# Mutating an antibody Fv against the cell filamentation protein Fic

The target is Fic from Pseudomonadota: MVRATGETAQWTLGKITAVRELVEHTAAYVRRVAPKQYSRELIDLIFVQPYCRIENVVEAGIAKRQTASTYLHTLVNAGVLREKPIGLNKLFLNSRFLTVLTQESNQFKKFGAVANVRARRGK

The starting Fv, numbered sequentially along each chain: VH: QVQLQHSGGGLEQPGGSLRISCAASGFSISDYFFSWVRQAPGKGLQWVSTINVDGSDTHYADSVRGRFTVSRDTSKNMVYLQMNSLRVEDTALYYCVKGSGLELFWGQGTLVTVSS VL: DIQMTQSPATLSVSPGETVTLSCRASQSVGDAYAWYRHKAGQAPMILVSGDNYRESGAPARFSGSGYGTEFTLTITSLQSEDFAVYYCLQRGINSLTFGQGTKVEVK

All structures and binding outcomes here are computed predictions, with no affinity measurements behind them.

## Trial 1: light-chain R91L

Light-chain R91, in CDR-L3, hydrogen-bonds to target N77. Is R91L predicted to be tolerated without loss of affinity?

No, predicted affinity falls sharply, so the starting design remains the incumbent, the best so far. Leucine makes no lasting contact, and the Fv repositions. The helix bearing N77 probably needs a long hydrogen-bond donor here.

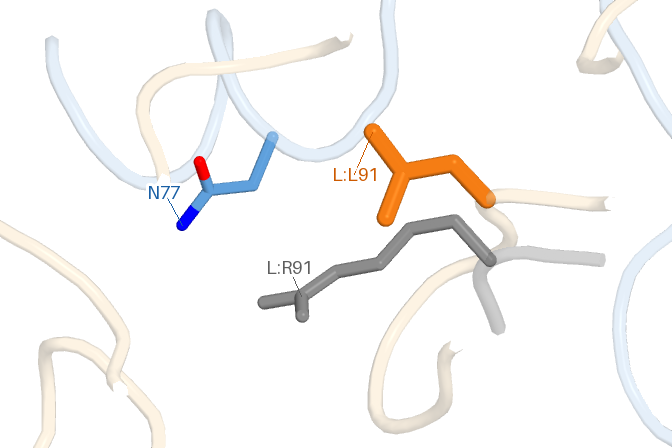
Light-chain R91L beside target N77, with the old side chain gray, the new one orange and target residues blue. The close-ups each come from a single predicted structure, whose polar contacts are dashed; the text goes by what most predictions agree on, which may be fewer bonds.

## Trial 2: light-chain V29L + G30N

In CDR-L1, V29 grazes target G112 and A113, and G30 grazes G112. Which word fits the variant's predicted binding: stronger or weaker?

Neither; it is about equal, and the incumbent stays. L29 still brushes G112, while N30 rests against it and hydrogen-bonds to the target's F111 backbone. The new bond may only repay the cost of shedding water.

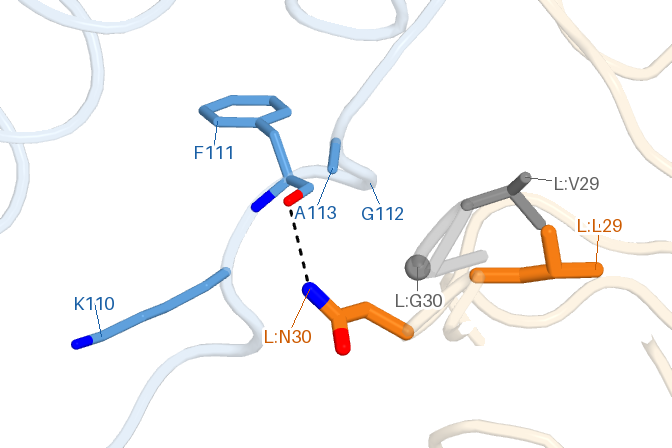
Light-chain V29L + G30N beside target K110, F111, G112 and A113.

## Trial 3: heavy-chain H59L

Heavy-chain H59, in CDR-H2, lies against target A119 and hydrogen-bonds to its backbone. Should we expect H59L to leave binding intact, or change it?

Change it, much for the worse in the model. L59 loses hold of the target, and new light-chain bonds to target R82 and K109 do not compensate. Exposed backbone probably needs a polar partner, which leucine cannot be.

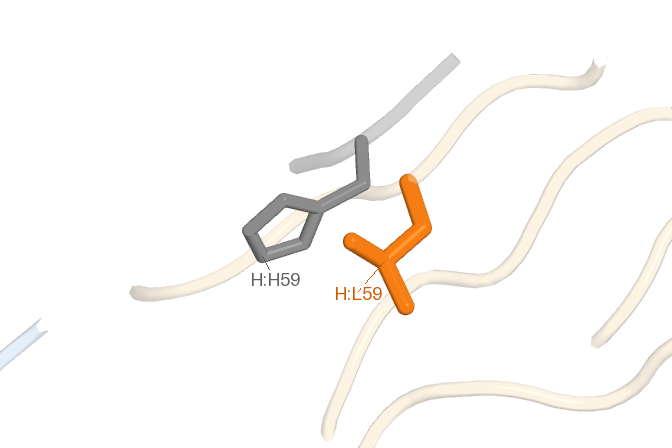
Heavy-chain H59L, with the old binder laid onto the new pose and no target residue near enough to draw.

## Trial 4: heavy-chain F33Y

Heavy-chain F33, in CDR-H1, sits against target N77. Does F33Y compromise predicted recognition?

No, predicted recognition improves, and this variant becomes the incumbent. Y33 keeps the N77 contact. Elsewhere, heavy-chain Y32 meets target E83, light-chain Y53 meets K84, and the light-chain G50 backbone bonds to K109. The added hydroxyl shows no bond of its own, so it may help by settling the ring in polar surroundings.

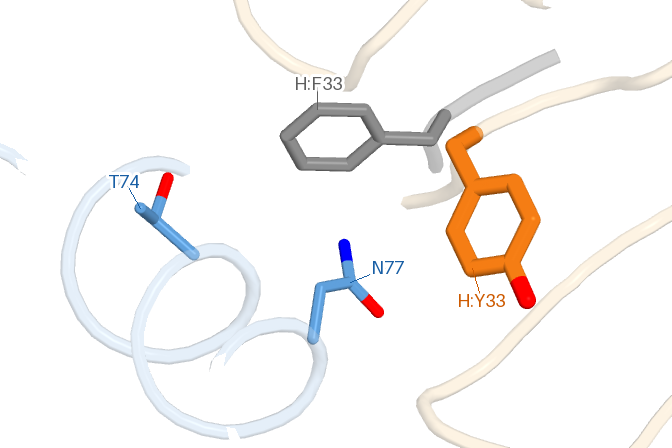
Heavy-chain F33Y beside target T74 and N77.

## Trial 5: light-chain G30K + Y53F

G30 brushes target G112, while Y53, in CDR-L2, leans on target R82 and K84 and hydrogen-bonds to K84. Judge the variant: does predicted binding drop?

Yes, steeply, and the model cannot place the Fv reliably. Lysine brings positive charge toward an already basic stretch of target, and phenylalanine lacks tyrosine's hydroxyl. Either might matter; the pair does not separate them.

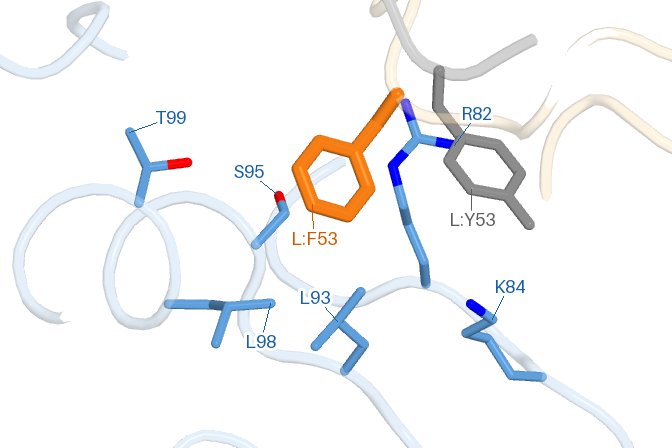
Light-chain Y53F with nearby target residues, including R82 and K84.

## Trial 6: light-chain Y33L + Y53I

Light-chain Y33, in CDR-L1, has no persistent target contact; Y53 again starts against target R82 and K84. Is the pair predicted to be tolerated without loss of affinity?

Yes, and predicted affinity even improves, making this the incumbent, with heavy-chain F33Y retained. L33 stays clear of the target, and I53 only skims R82. The Fv shifts: heavy-chain D31 gains a salt bridge to target R65 and a backbone bond to K90, and heavy-chain Y32 trades E83 for K90. Removing two bulky rings may permit a better seating, though neither mutation can be credited alone. The bond from Y53 to K84 appears dispensable.

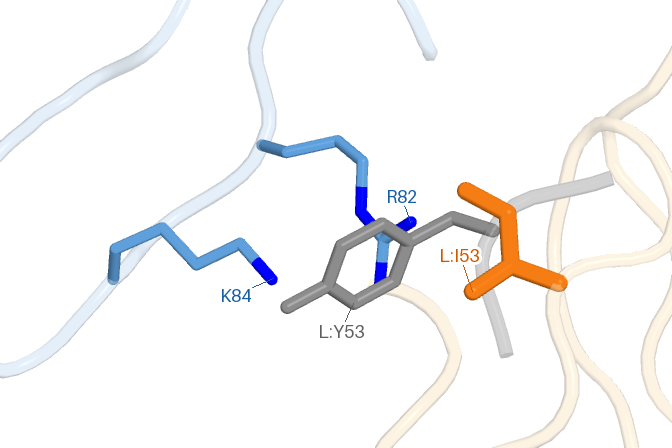
Light-chain Y53I beside target R82 and K84.

## Trial 7: light-chain V29A

V29 touches target G112 and A113 only lightly. Is predicted binding stronger or weaker with alanine?

Much weaker. A29 still grazes G112, but other contacts along the target's tail disappear: heavy-chain W47 with V117, heavy-chain R65 with R120, and light-chain I2 with V114. Valine probably supports CDR-L1 from within, a job that the leucine of trial 2 could also do.

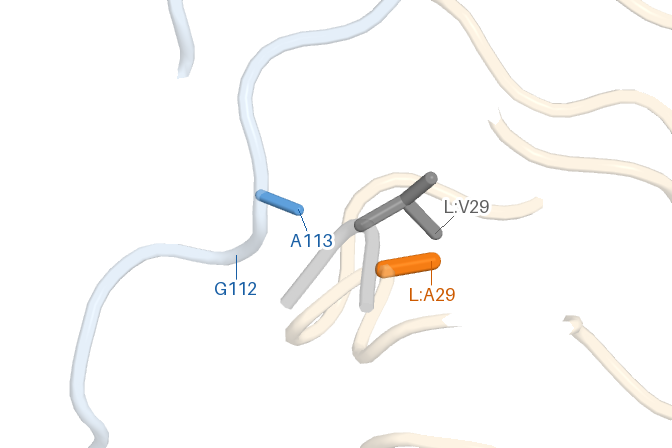
Light-chain V29A beside target G112 and A113.

## Trial 8: heavy-chain G101I + light-chain R91N

Both original residues hydrogen-bond to target N77, G101 through its backbone in CDR-H3 and R91 while also lying against it. Should we expect binding to stay intact, or change?

Change, with a large predicted loss and no trustworthy docking. Isoleucine may crowd the target helix, and asparagine may be too short to replace arginine. Their shares of the loss are unknown.

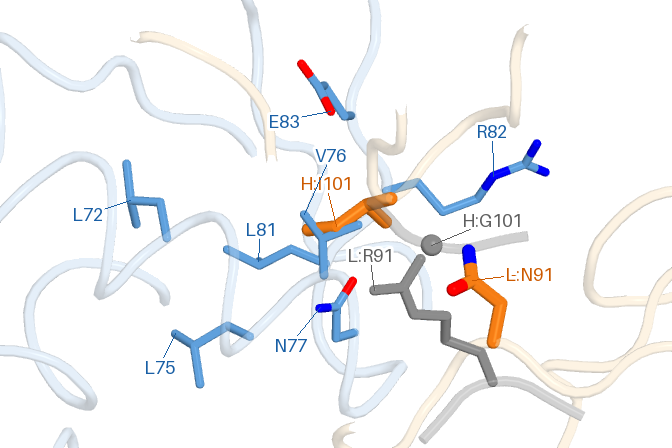
Heavy-chain G101I + light-chain R91N laid onto the earlier pose, near target V76, N77 and E83.

## Trial 9: heavy-chain D54G

D54, in CDR-H2, rests against target Q66. Does D54G compromise predicted recognition?

Yes, the model shows a clear decline. G54 keeps no regular contact. Heavy-chain D31 exchanges its salt bridge with target R65 for one with K90, and heavy-chain Y32 returns from K90 to E83. Aspartate may help hold the heavy-chain loops in the incumbent's arrangement.

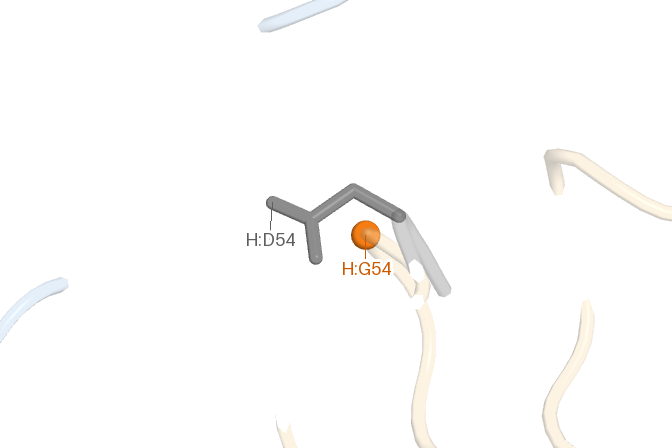
Heavy-chain D54G, with the old binder laid onto the new pose and no target residue within drawing range.

## Trial 10: heavy-chain D54Y + G101K

D54 contacts target Q66, and the G101 backbone bonds to target N77. Judge this pair: does predicted binding drop?

Yes, heavily, and the modelled arrangement is too uncertain to read contacts from. As in trial 8, a large side chain replaces G101, suggesting little room there. Both trials carry a second mutation, however, so this remains an inference.

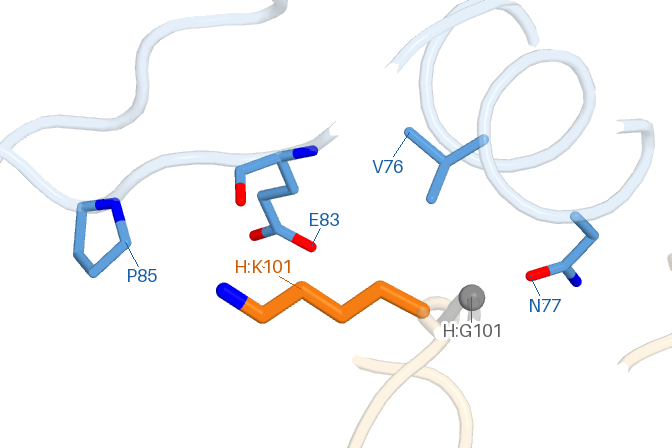
Heavy-chain G101K laid onto the earlier pose, near target V76, N77, E83 and P85.

## Trial 11: heavy-chain T58G + light-chain V29H

T58, in CDR-H2, brushes target A119, and V29 brushes target G112 and A113. Are these mutations predicted to be tolerated without loss of affinity?

No, much of the predicted affinity is lost. The Fv moves, G58 lets go, and H29 skims target Y29, V33 and A78 instead. Heavy-chain W47 and R65 again release the tail. A polar ring may fit poorly inside CDR-L1, though glycine could also loosen CDR-H2.

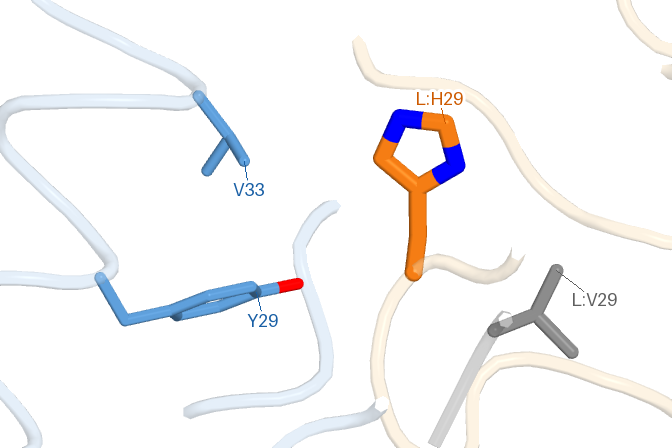
Light-chain V29H near target Y29 and V33, with the old binder laid onto the new pose.

## Trial 12: heavy-chain S100A

S100, in CDR-H3, nestles against target H73 and V76. Does the model call S100A stronger or weaker?

Far weaker. A100 keeps only V76, the neighbouring G101 loses its bond to target N77, and heavy-chain W47 and R65 leave the tail. The serine hydroxyl may hold CDR-H3 in shape, although it shows no hydrogen bond to the target.

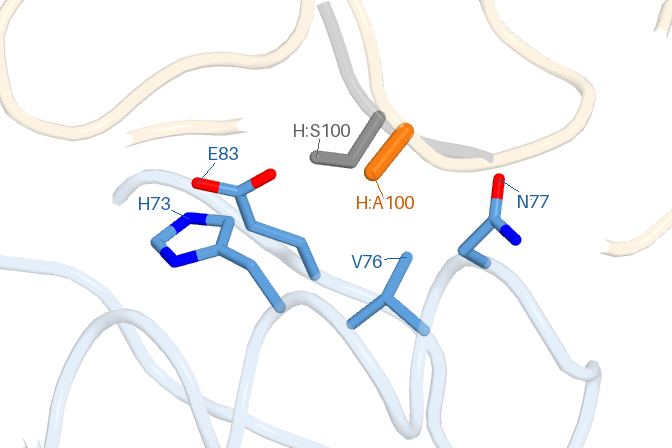
Heavy-chain S100A beside target H73, V76, N77 and E83.

## Trial 13: heavy-chain D54L

Leucine resembles aspartate in shape but brings no charge to the contact with target Q66. Should we expect binding to stay intact, or change?

Change, for the worse by prediction. L54 merely grazes target Q37, and heavy-chain D31 again loses its salt bridge to target R65. Since glycine also does worse, side-chain bulk alone seems not to be what D54 supplies.

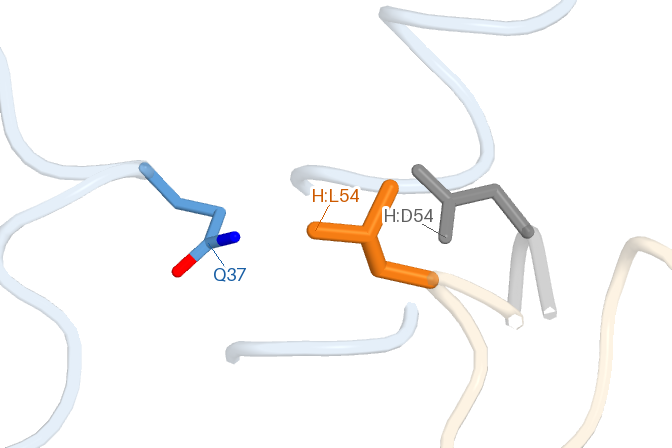
Heavy-chain D54L near target Q37, with the old binder laid onto the new pose.

## Trial 14: light-chain G92H

G92, in CDR-L3, lightly touches target N77, V114 and A115. Does G92H compromise predicted recognition?

Yes, predicted recognition suffers. H92 presses against target A113 and V114 and bonds to the A113 backbone, but the Fv shifts, and heavy-chain D31 loses its R65 salt bridge and its backbone bond to K90. The local gain apparently costs a better overall fit.

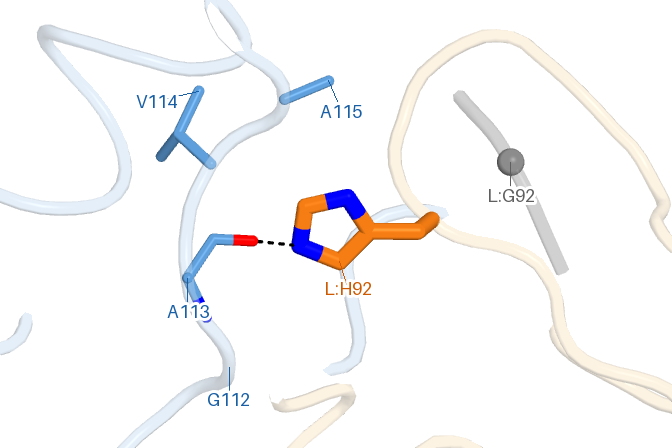
Light-chain G92H beside target G112, A113, V114 and A115.

## Trial 15: heavy-chain D54Q

Glutamine offers a longer, neutral, polar replacement for the aspartate against target Q66. Judge this variant: does predicted binding drop?

Yes, it drops. Q54 only skims target Q37 and T70, and heavy-chain D31 loses the R65 salt bridge once more. Tiny, hydrophobic and polar substitutes all fall short, suggesting that a short acidic side chain suits this basic neighbourhood.

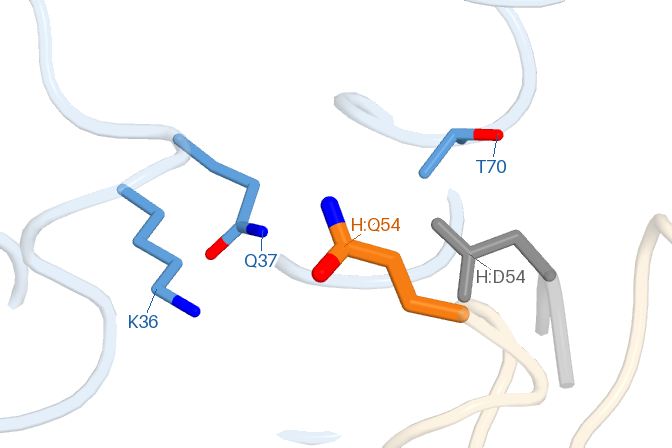
Heavy-chain D54Q near target K36, Q37 and T70, with the old binder laid onto the new pose.

## Trial 16: heavy-chain T58I + light-chain R91G

T58 grazes target A119, while R91 lies against target N77 and hydrogen-bonds to it. Is the pair predicted to be tolerated without loss of affinity?

No, the predicted loss is large. The Fv repositions, I58 makes no lasting contact, and G91 only brushes target A113, V114 and A115. Trial 1 makes the missing arginine the likelier cause, though T58I may contribute.

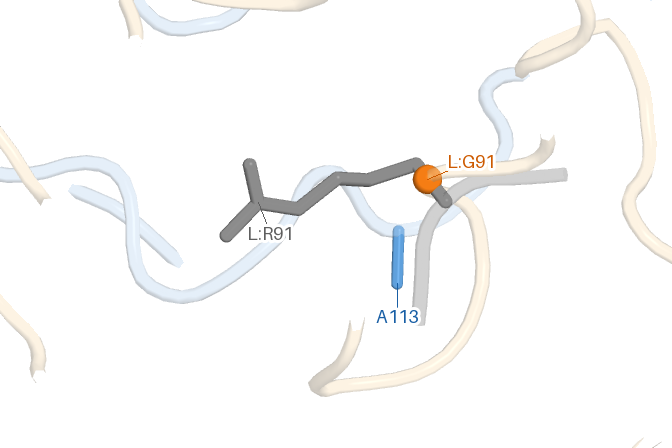
Light-chain R91G near target A113, with the old binder laid onto the new pose.

## What Fic wants from a binder

The best design comes from trial 6 and carries heavy-chain F33Y and light-chain Y33L + Y53I. Its predicted binding is far better than the starting design's, and its interface is modelled with confidence.

Its sequence: VH: QVQLQHSGGGLEQPGGSLRISCAASGFSISDYYFSWVRQAPGKGLQWVSTINVDGSDTHYADSVRGRFTVSRDTSKNMVYLQMNSLRVEDTALYYCVKGSGLELFWGQGTLVTVSS VL: DIQMTQSPATLSVSPGETVTLSCRASQSVGDALAWYRHKAGQAPMILVSGDNIRESGAPARFSGSGYGTEFTLTITSLQSEDFAVYYCLQRGINSLTFGQGTKVEVK

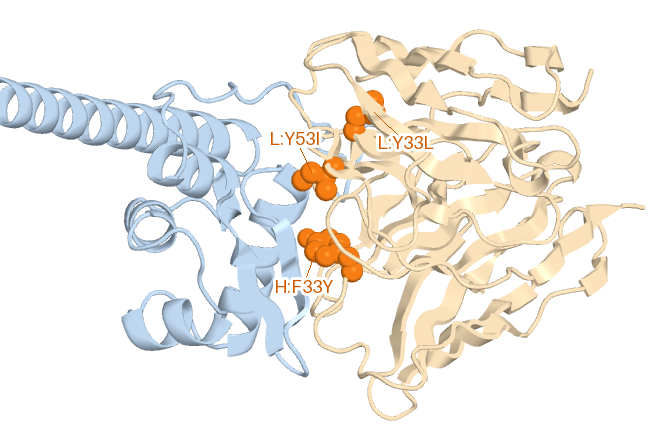
The final complex, with the target pale blue, the binder pale orange and side chains that differ from the start as orange spheres.

At the target helix bearing H73 and N77, the predictions favor long, polar R91 on the light chain, and Y33, small hydroxyl-bearing S100 and probably G101 on the heavy chain.

Along the target's tail, they favor heavy-chain H59 as a backbone partner and a medium aliphatic residue at light-chain 29. Light-chain I93 and N94 add hydrogen bonds there, though neither is tested.

Acidic residues match the target's positive charges: heavy-chain D31 pairs with R65, and light-chain D31, D51 and E55 with R96, K109 and R82. These are also untested, but heavy-chain D54 beats each single replacement tried. At light-chain 33 and 53, leucine and isoleucine together are preferred over the tyrosines.

The predictions argue against replacing polar anchors with leucine, shrinking light-chain V29, or enlarging the CDR3 glycines. A new contact seems to help only when the rest of the interface stays well seated.